Q: A lone tryptophan sits among the strands and loops of a site on ADP-ribosylation factor 1 from Brassica rapa subsp. pekinensis. What suits this surface?

The target sequence is: GILFTRMFSSVFGNKEARILVLGLDNAGKTTILYRLQMGEVVSTIPTIGFNVETVQYNNIKFQVWDLGGQTSIRPYWRCYFPNTQAVIYVVDSSDTDRIGVAKEEFHAILEEEELKGAVVLIFANKQDLPGALDDAAVTEALELHKIKSRQWAIFKTCAVKGEGLFEGLDWLSNTLKSGSG

The starting 94-residue minibinder is: SEAEELKKELREAKEVWKKAKDEQIKAFEKLKDAEKKGASKKEIKRREKEFGERMEAFIDSVIELQQLFREAREFPDDPELKKLVEEIKAEMRQ

Here is the predicted structure of the unmutated complex.
């Protein structure tokens, strides 16, 4: 918990930045957001039918969106992409029935112009559950080899236990520091 | 006093939040309406930009209120401040 608040303390200086936490519903995104523990989670409950949960740390907003559960508002997601430095894509590794949908949504998001320069961190989450695909199997199922022109990494995680999150976020912060300069 | 200044800030931030909430809803409705009516690509892009700006202002207004709620914890013996915070929180849950 506490260690995460220091990882990003100097990554962007005073420049405002956004890190999106994306994935299908029930992938574990909200649990990851709470594990950041940098302040209270701001839950916006918009009357327009979608919810954005945000944790702000210094100049960085970590924002959570459900890709598969809010299809009526999907065309409007691009309105929130400006100044996005990274995408954390969270996959329920045990939900093999929906991993094909997760693949399609993942690659569609990466094609968005405003996200073109974003670094990608994949969490193969819910490793504690029976039948969970390991990171190599998730890499193949999501066809991550097709990612071009950007840095990416995948980590096995169990967000409810906090396992793997430090390693993934450490990689992300270091990658963003070297890229921002 | 610091507590009185905080109450003023809370009331001001609440009004900013109310306005931002209404404006983002209106911007979304205008965007949906323009798409339904088959508006030009230029019009749709303009509506998307407006909606994004209004939603960001709304998110910032919630963040500001949460920051002020944390500052209010420094004055636990001020019942008027406590009541004000709880009233704003209750309104935000509607």
């Amino acid at each position: 918990g506490i260690l995460f608040t220091r990882m990003f303390s100097s990554v962007f200086g005073n420049k405002e930045a956004r890190i999106l936490v994306l994935g299908l519903d029930n992938a574990g995104k909200t649990t990851i957001l709470y594990r950041l523990q940098m302040g209270e989670v701001v839950s916006t409950i918009p009357t327009i039918g979608f919810n954005v949960e945000t944790v702000q740390y210094n100049n960085i907003k970590f924002q959570v969106w459900d890709l598969g559960g809010q299809t009526s508002i999907r065309p409007y997601w691009r309105c929130y992409f400006p100044n996005t430095q990274a995408v954390i894509y969270v996959v329920d590794s045990s939900d093999t029935d929906r991993i094909g949908v997760a693949k399609e949504e993942f690659h569609a998001i990466l094609e968005e112009e405003e996200l073109k320069g974003a670094v990608v961190l994949i969490f193969a989450n819910k490793q504690d559950l029976p039948g969970a695909l390991d990171d190599a199997a998730v890499t193949e199922a999501l066809e991550l080899h097709k990612i071009k022109s950007r840095q990416w990494a995948i980590f096995k995680t169990c967000a409810v236990k906090g396992e793997g999150l430090f390693e993934g976020l450490d990689w992300l912060s270091n990658t963003l520091k070297s890229g921002s300069g | 006093s610091e507590a009185e200044e905080l109450k003023k800030e809370l009331r001001e931030a609440k009004e900013v939040w109310k306005k931002a909430k209404d404006e983002q809803i209106k911007a979304f409705e205008k965007l949906k309406d323009a798409e339904k009516k088959g508006a030009s690509k230029k019009e749709i892009k303009r509506r998307e930009k407006e909606f994004g700006e209004r939603m960001e202002a709304f998110i910032d207004s919630v963040i500001e209120l949460q920051q002020l709620f944390r500052e209010a914890r420094e004055f636990p013996d001020d019942p008027e401040l406590k009541k004000l915070v709880e009233e704003i929180k209750a309104e935000m849950r509607q």

A: All structures and binding effects here are computed predictions, not laboratory measurements. Each candidate adds mutations to the template, meaning the best binder so far. The starting design has no reliable placement on the target.

Q: What do the binder mutations F28Y, E35I, I59L and Q66K do?

A: The candidate ranks worse than the template. The mutations span the first and second helices, but neither design docks convincingly, so contacts cannot explain the drop.

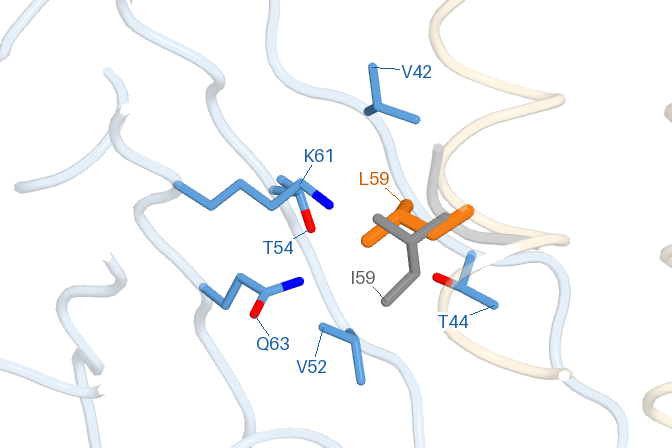
I59L with target V52, T54 and K61; the old side chain is gray, the new one orange and target residues blue. Dashes in these pictures mark polar contacts in a single prediction; the discussion ignores those that don't recur across predictions.

Q: What about E56M, F58A and I59F?

A: Predicted binding is about the same. Moving an aromatic ring one position along the second helix leaves the docking uncertain, and the template stays.

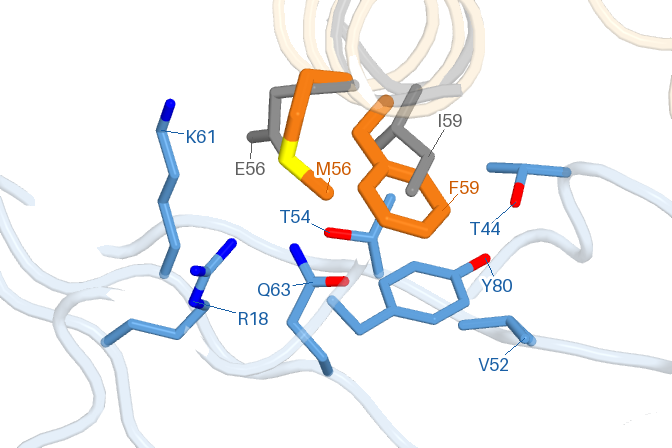
I59F and E56M with target R18, T54 and K61.

Q: And K18R, M55Y and E56M?

A: This ranks about level with the template and is not kept. Adding a tyrosine and removing an acid on the second helix yields no dependable pose.

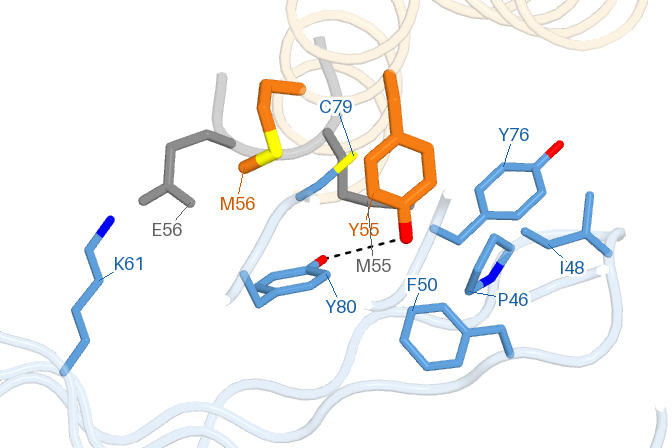
M55Y and E56M with target P46, K61 and Y80.

Q: How do F28W, I59H and I63T fare?

A: They underperform in silico. A ring grows and two isoleucines turn polar, but without a trustworthy pose the cause is unclear.

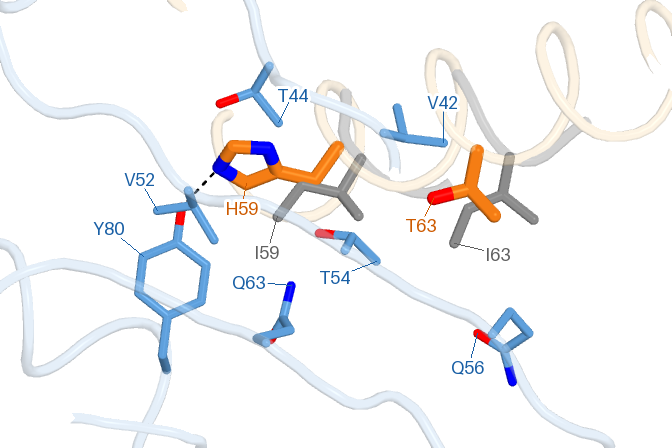
I59H and I63T with target V52, T54 and Q56.

Q: What happens with E56M, Q66R and R73N?

A: The ranking is essentially unchanged. Rearranging charges on the second helix does not settle the binder's placement, so the starting design remains the template.

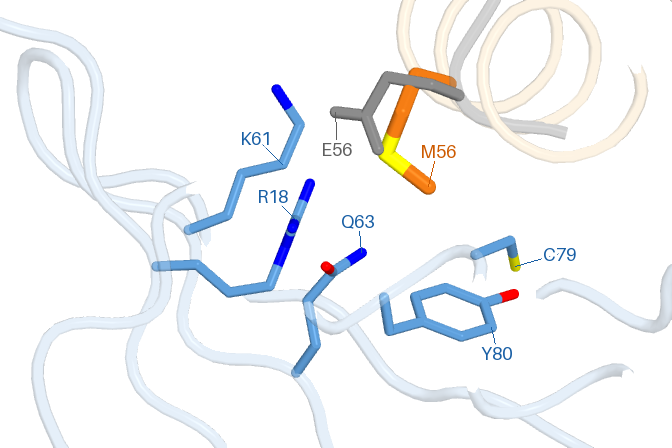
E56M with target R18, K61 and Q63.

Q: And E5R, I59V and E74K?

A: Predicted binding is probably weaker. Two acids become bases and an isoleucine shrinks, with no reliable contacts to interpret.

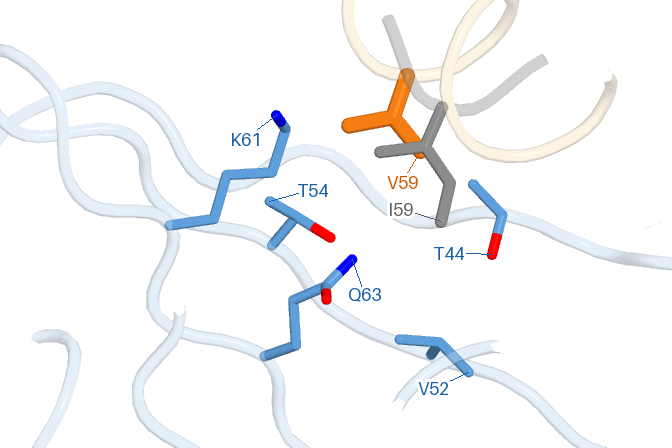
I59V with target V52, T54 and K61.

Q: What do K21R, Q24E and M55F give?

A: This candidate ranks far better and becomes the template. A defined pose now appears. Binder F55, on the second helix, rests against target F50, Y80 and the tryptophan, W65. On the first helix, E24 hydrogen-bonds to target T47, which binder R21 only grazes. A phenyl ring plausibly suits that aromatic patch while the glutamate holds the nearby loop, though no mutation is tested alone.

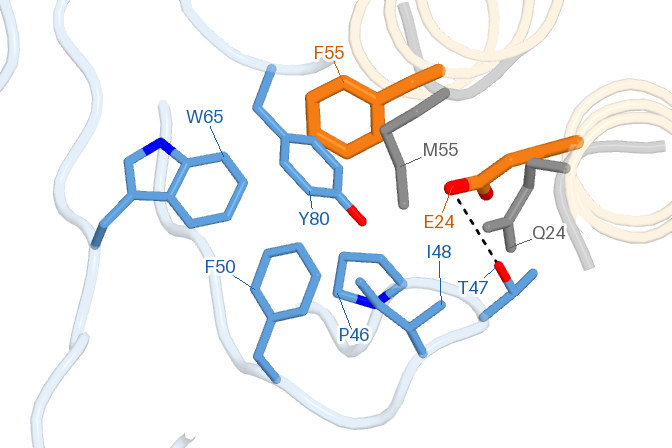
M55F and Q24E with target T47, F50, W65 and Y80.

Q: How about W17Y, K36A and F51L?

A: Predicted binding is stronger, and all three carry forward. L51, on the second helix, meets target C79 and Y80 as the phenylalanine did. Binder Y17 loses a faint touch on target T44, and position 36 has no lasting contact either way.

Elsewhere, binder E24 gains a hydrogen bond to the backbone of target T47, and binder F28 and Q66 reach target T47 and E40, respectively. Binder E35 stops leaning on target Y76. The smaller leucine may let the helices sit better, but its share is unknown.

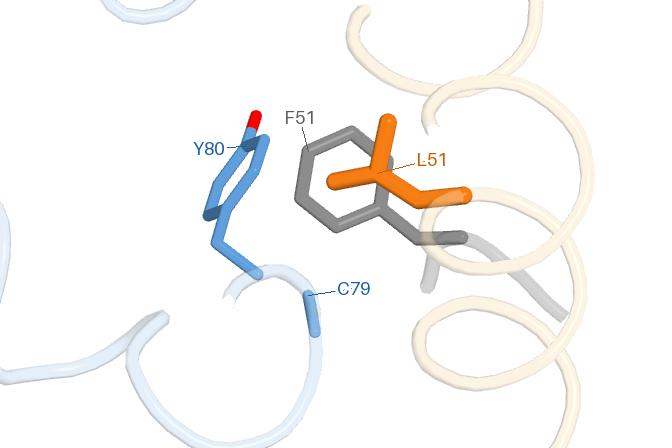
F51L with target C79 and Y80.

Q: What follows from E15A, I25K, E53D and I59Q?

A: The candidate outperforms the template in silico and replaces it. On the second helix, I59 lay against target T54 and K61, whereas Q59 hydrogen-bonds to T54. An amide may suit this polar stretch of strand, although the mutations are not separated. Binder position 25 still just brushes target T47, and positions 15 and 53 make no persistent contact.

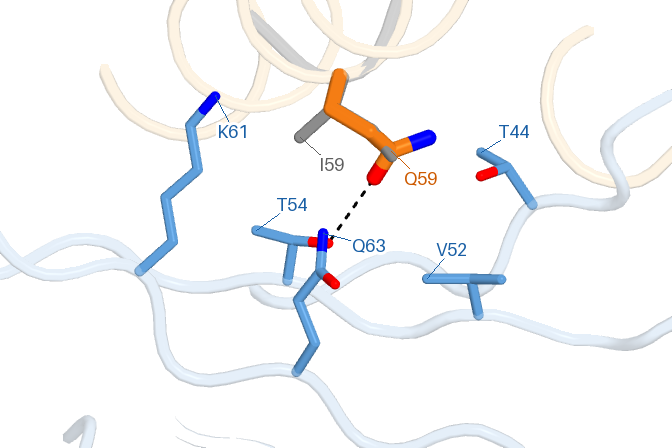
I59Q with target T54 and K61.

Q: And K25I, L51F and F55M?

A: These reversions rank far worse. Binder M55 touches target C79 and Y80 but lacks the ring's contacts with P46 and W65, and binder E24 loses its backbone hydrogen bond. Added packing from binder I25 on target T47, and from binder F51 on target I48, apparently cannot compensate.

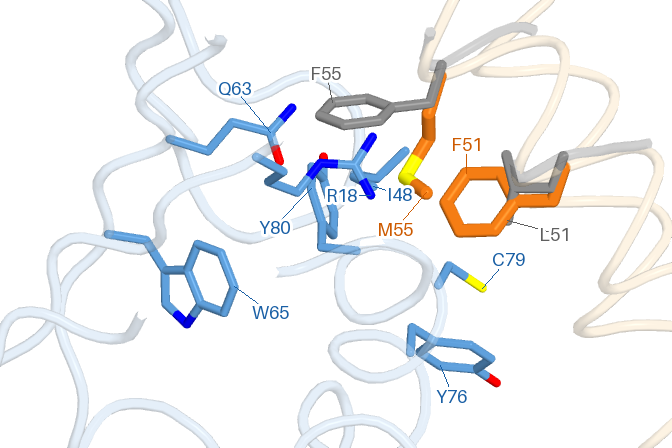
F55M and L51F with target I48, W65, C79 and Y80.

Q: What about S1G, F55Y and E56M?

A: This candidate is predicted to bind far more weakly. Binder Y55 keeps the ring's partners and adds a hydrogen bond to target T44, while M56 gives up salt bridges to target R18 and K61. Binder position 1 stays out of contact. Lost charge pairing or an awkward extra hydroxyl could be responsible. The earlier neutral candidates containing E56M had no defined interface to disrupt.

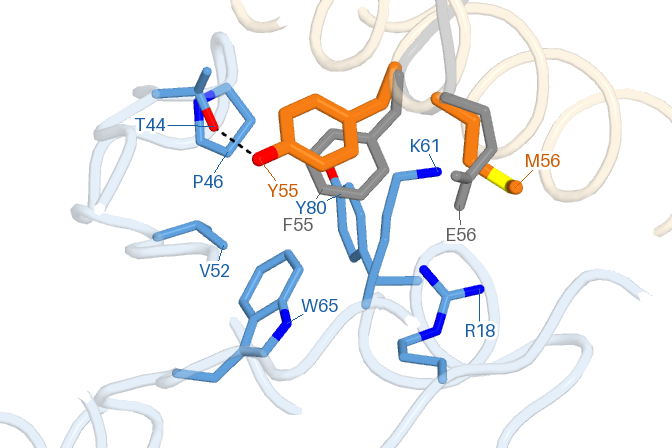
F55Y and E56M with target R18, T44, K61 and W65.

Q: How do E24L, R54E, F55M and R73K fare?

A: Predicted binding is far weaker, and the pose becomes unreliable. Leucine cannot make binder E24's hydrogen bonds to target T47, and methionine removes the ring facing target W65. Both losses are plausible causes, but binder R73, which paired with target E40, also changes, as does the noncontacting R54.

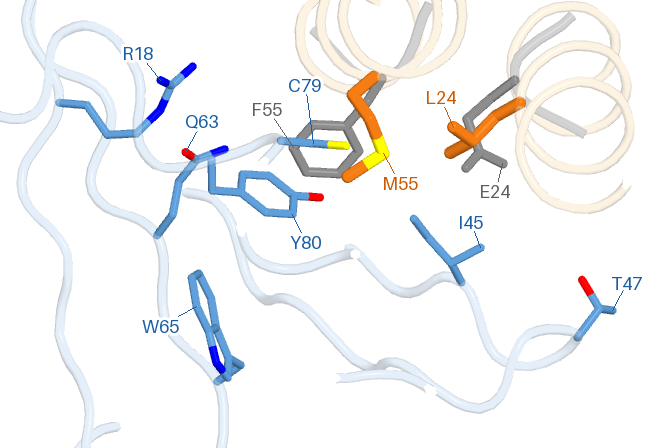
F55M and E24L with target T47, W65 and Y80.

Q: And F28Y, L51I and F69Y?

A: The candidate ranks worse. Binder Y28 and I51 add contacts with target Y76 and Y80, respectively, but Y69 loses the phenylalanine's hold on target E40 and V42. Target Y76 also loses its packing with binder L31 and its hydrogen bonds to K32 and E35, so the new contacts may displace more useful ones.

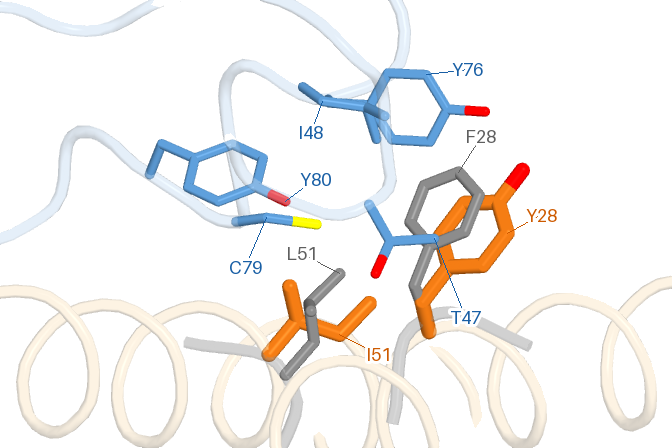
F28Y and L51I with target T47, Y76, C79 and Y80.

Q: What do L31I, L51M and K89H do?

A: They underperform by a wide margin in silico. Binder I31 still meets target Y76, and M51 reaches target Y80 as well as C79. On the third helix, H89 loses the lysine's salt bridge to target E40, as might be expected of a shorter, mostly neutral side chain. That loss may contribute, along with lost packing at binder F58, I63 and Q66.

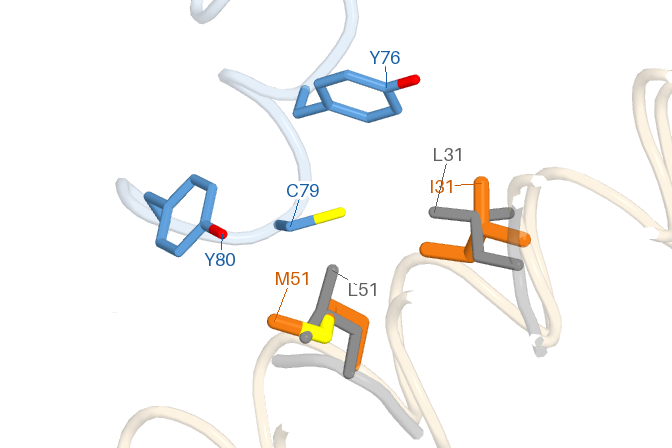
L51M and L31I with target Y76, C79 and Y80.

Q: What happens with Q59L, V62F and Q66L?

A: The ranking is far worse, and the binder shifts. The leucines cannot reproduce the glutamines' hydrogen bonds, from position 59 to target T54 and from 66 to the backbone of target V42 and T54. Binder F62 lies on target I45 and P46, where valine met T44. Extra bulk and missing polar anchors plausibly move the helix.

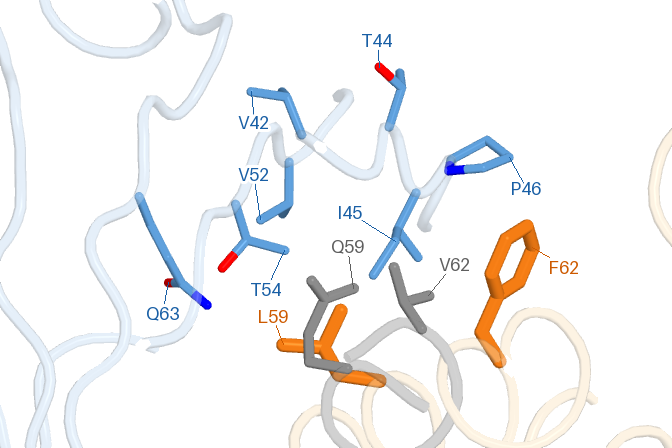
Q59L and V62F with target T44, I45, P46 and T54.

Q: How about E24L, Q59V and R73K?

A: Much weaker binding is predicted. Binder L24 trades hydrogen bonds with target T47 for contact with I48, and binder V59 touches target T54 and K61 without a hydrogen bond. Since binder K73 preserves the salt bridge to target E40, the nonpolar replacements are the likelier causes.

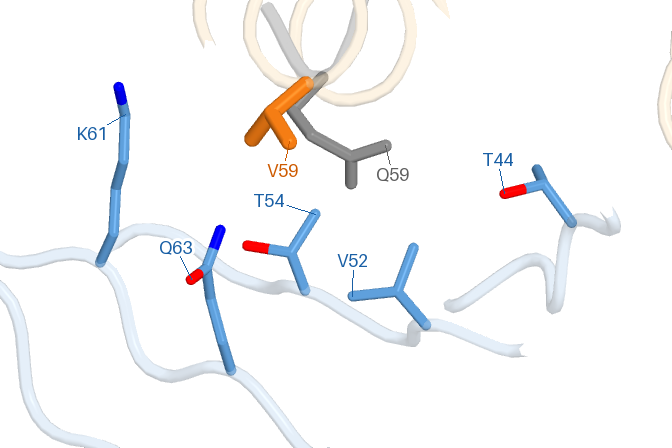
Q59V with target T54 and K61.

Q: And K25H, G52Y and I63Q?

A: This candidate ranks far worse. Binder H25 engages target T47, Y52 reaches target C79, P82 and N83, and binder Q63 hydrogen-bonds to target Q56 while leaving T54. Meanwhile, binder E56 loses its salt bridge to target R18, and binder K32 its hydrogen bond to target Y76. A large ring in place of glycine may disturb the fit, though the contacts do not establish this.

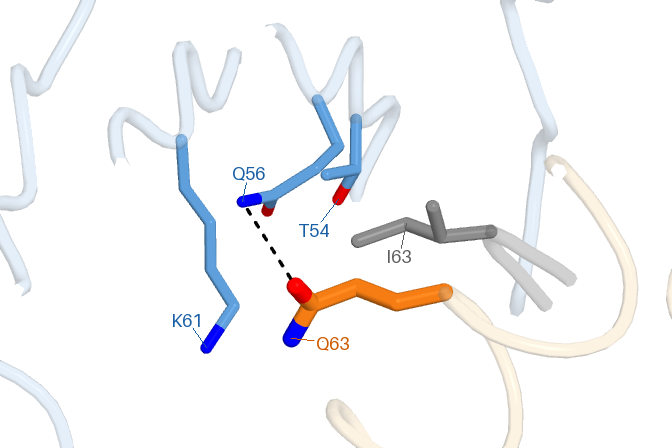
I63Q with target T54, Q56 and K61.

Q: Which design is best overall?

A: The template carrying E15A, W17Y, K21R, Q24E, I25K, K36A, F51L, E53D, M55F and I59Q. It ranks far better than the start, with moderate confidence in its predicted interface.

Its sequence is: SEAEELKKELREAKAVYKKARDEEKKAFEKLKDAEAKGASKKEIKRREKELGDRFEAFQDSVIELQQLFREAREFPDDPELKKLVEEIKAEMRQ

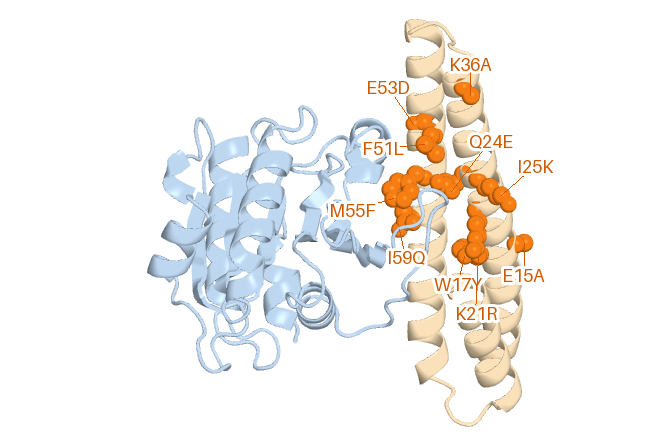
The final complex, with the target pale blue, the binder pale orange and side chains that differ from the start as orange spheres.

Q: So what does this target want from a binder?

A: The predictions favor a nonpolar center with polar anchors around it. Phenylalanine at binder position 55 covers target P46, W65 and Y80, with leucine at 51 against target C79. Glutamate at 24 hydrogen-bonds to target T47, and glutamines at 59 and 66 hold target T54 and the V42 backbone.

Charges are complementary: binder E48, E56 and D60 face the target's basic R78, R18 and K61, while binder R73 and K89 face target E40. Binder F28, F58, V62, I63 and F69 add nonpolar packing, and L31, K32 and E35 surround target Y76.

Because the mutations come in groups, individual preferences remain inferences. The predictions disfavor replacing the polar anchors with hydrophobic residues, removing salt bridges, putting methionine or tyrosine at 55, and adding bulk at 52 or 62.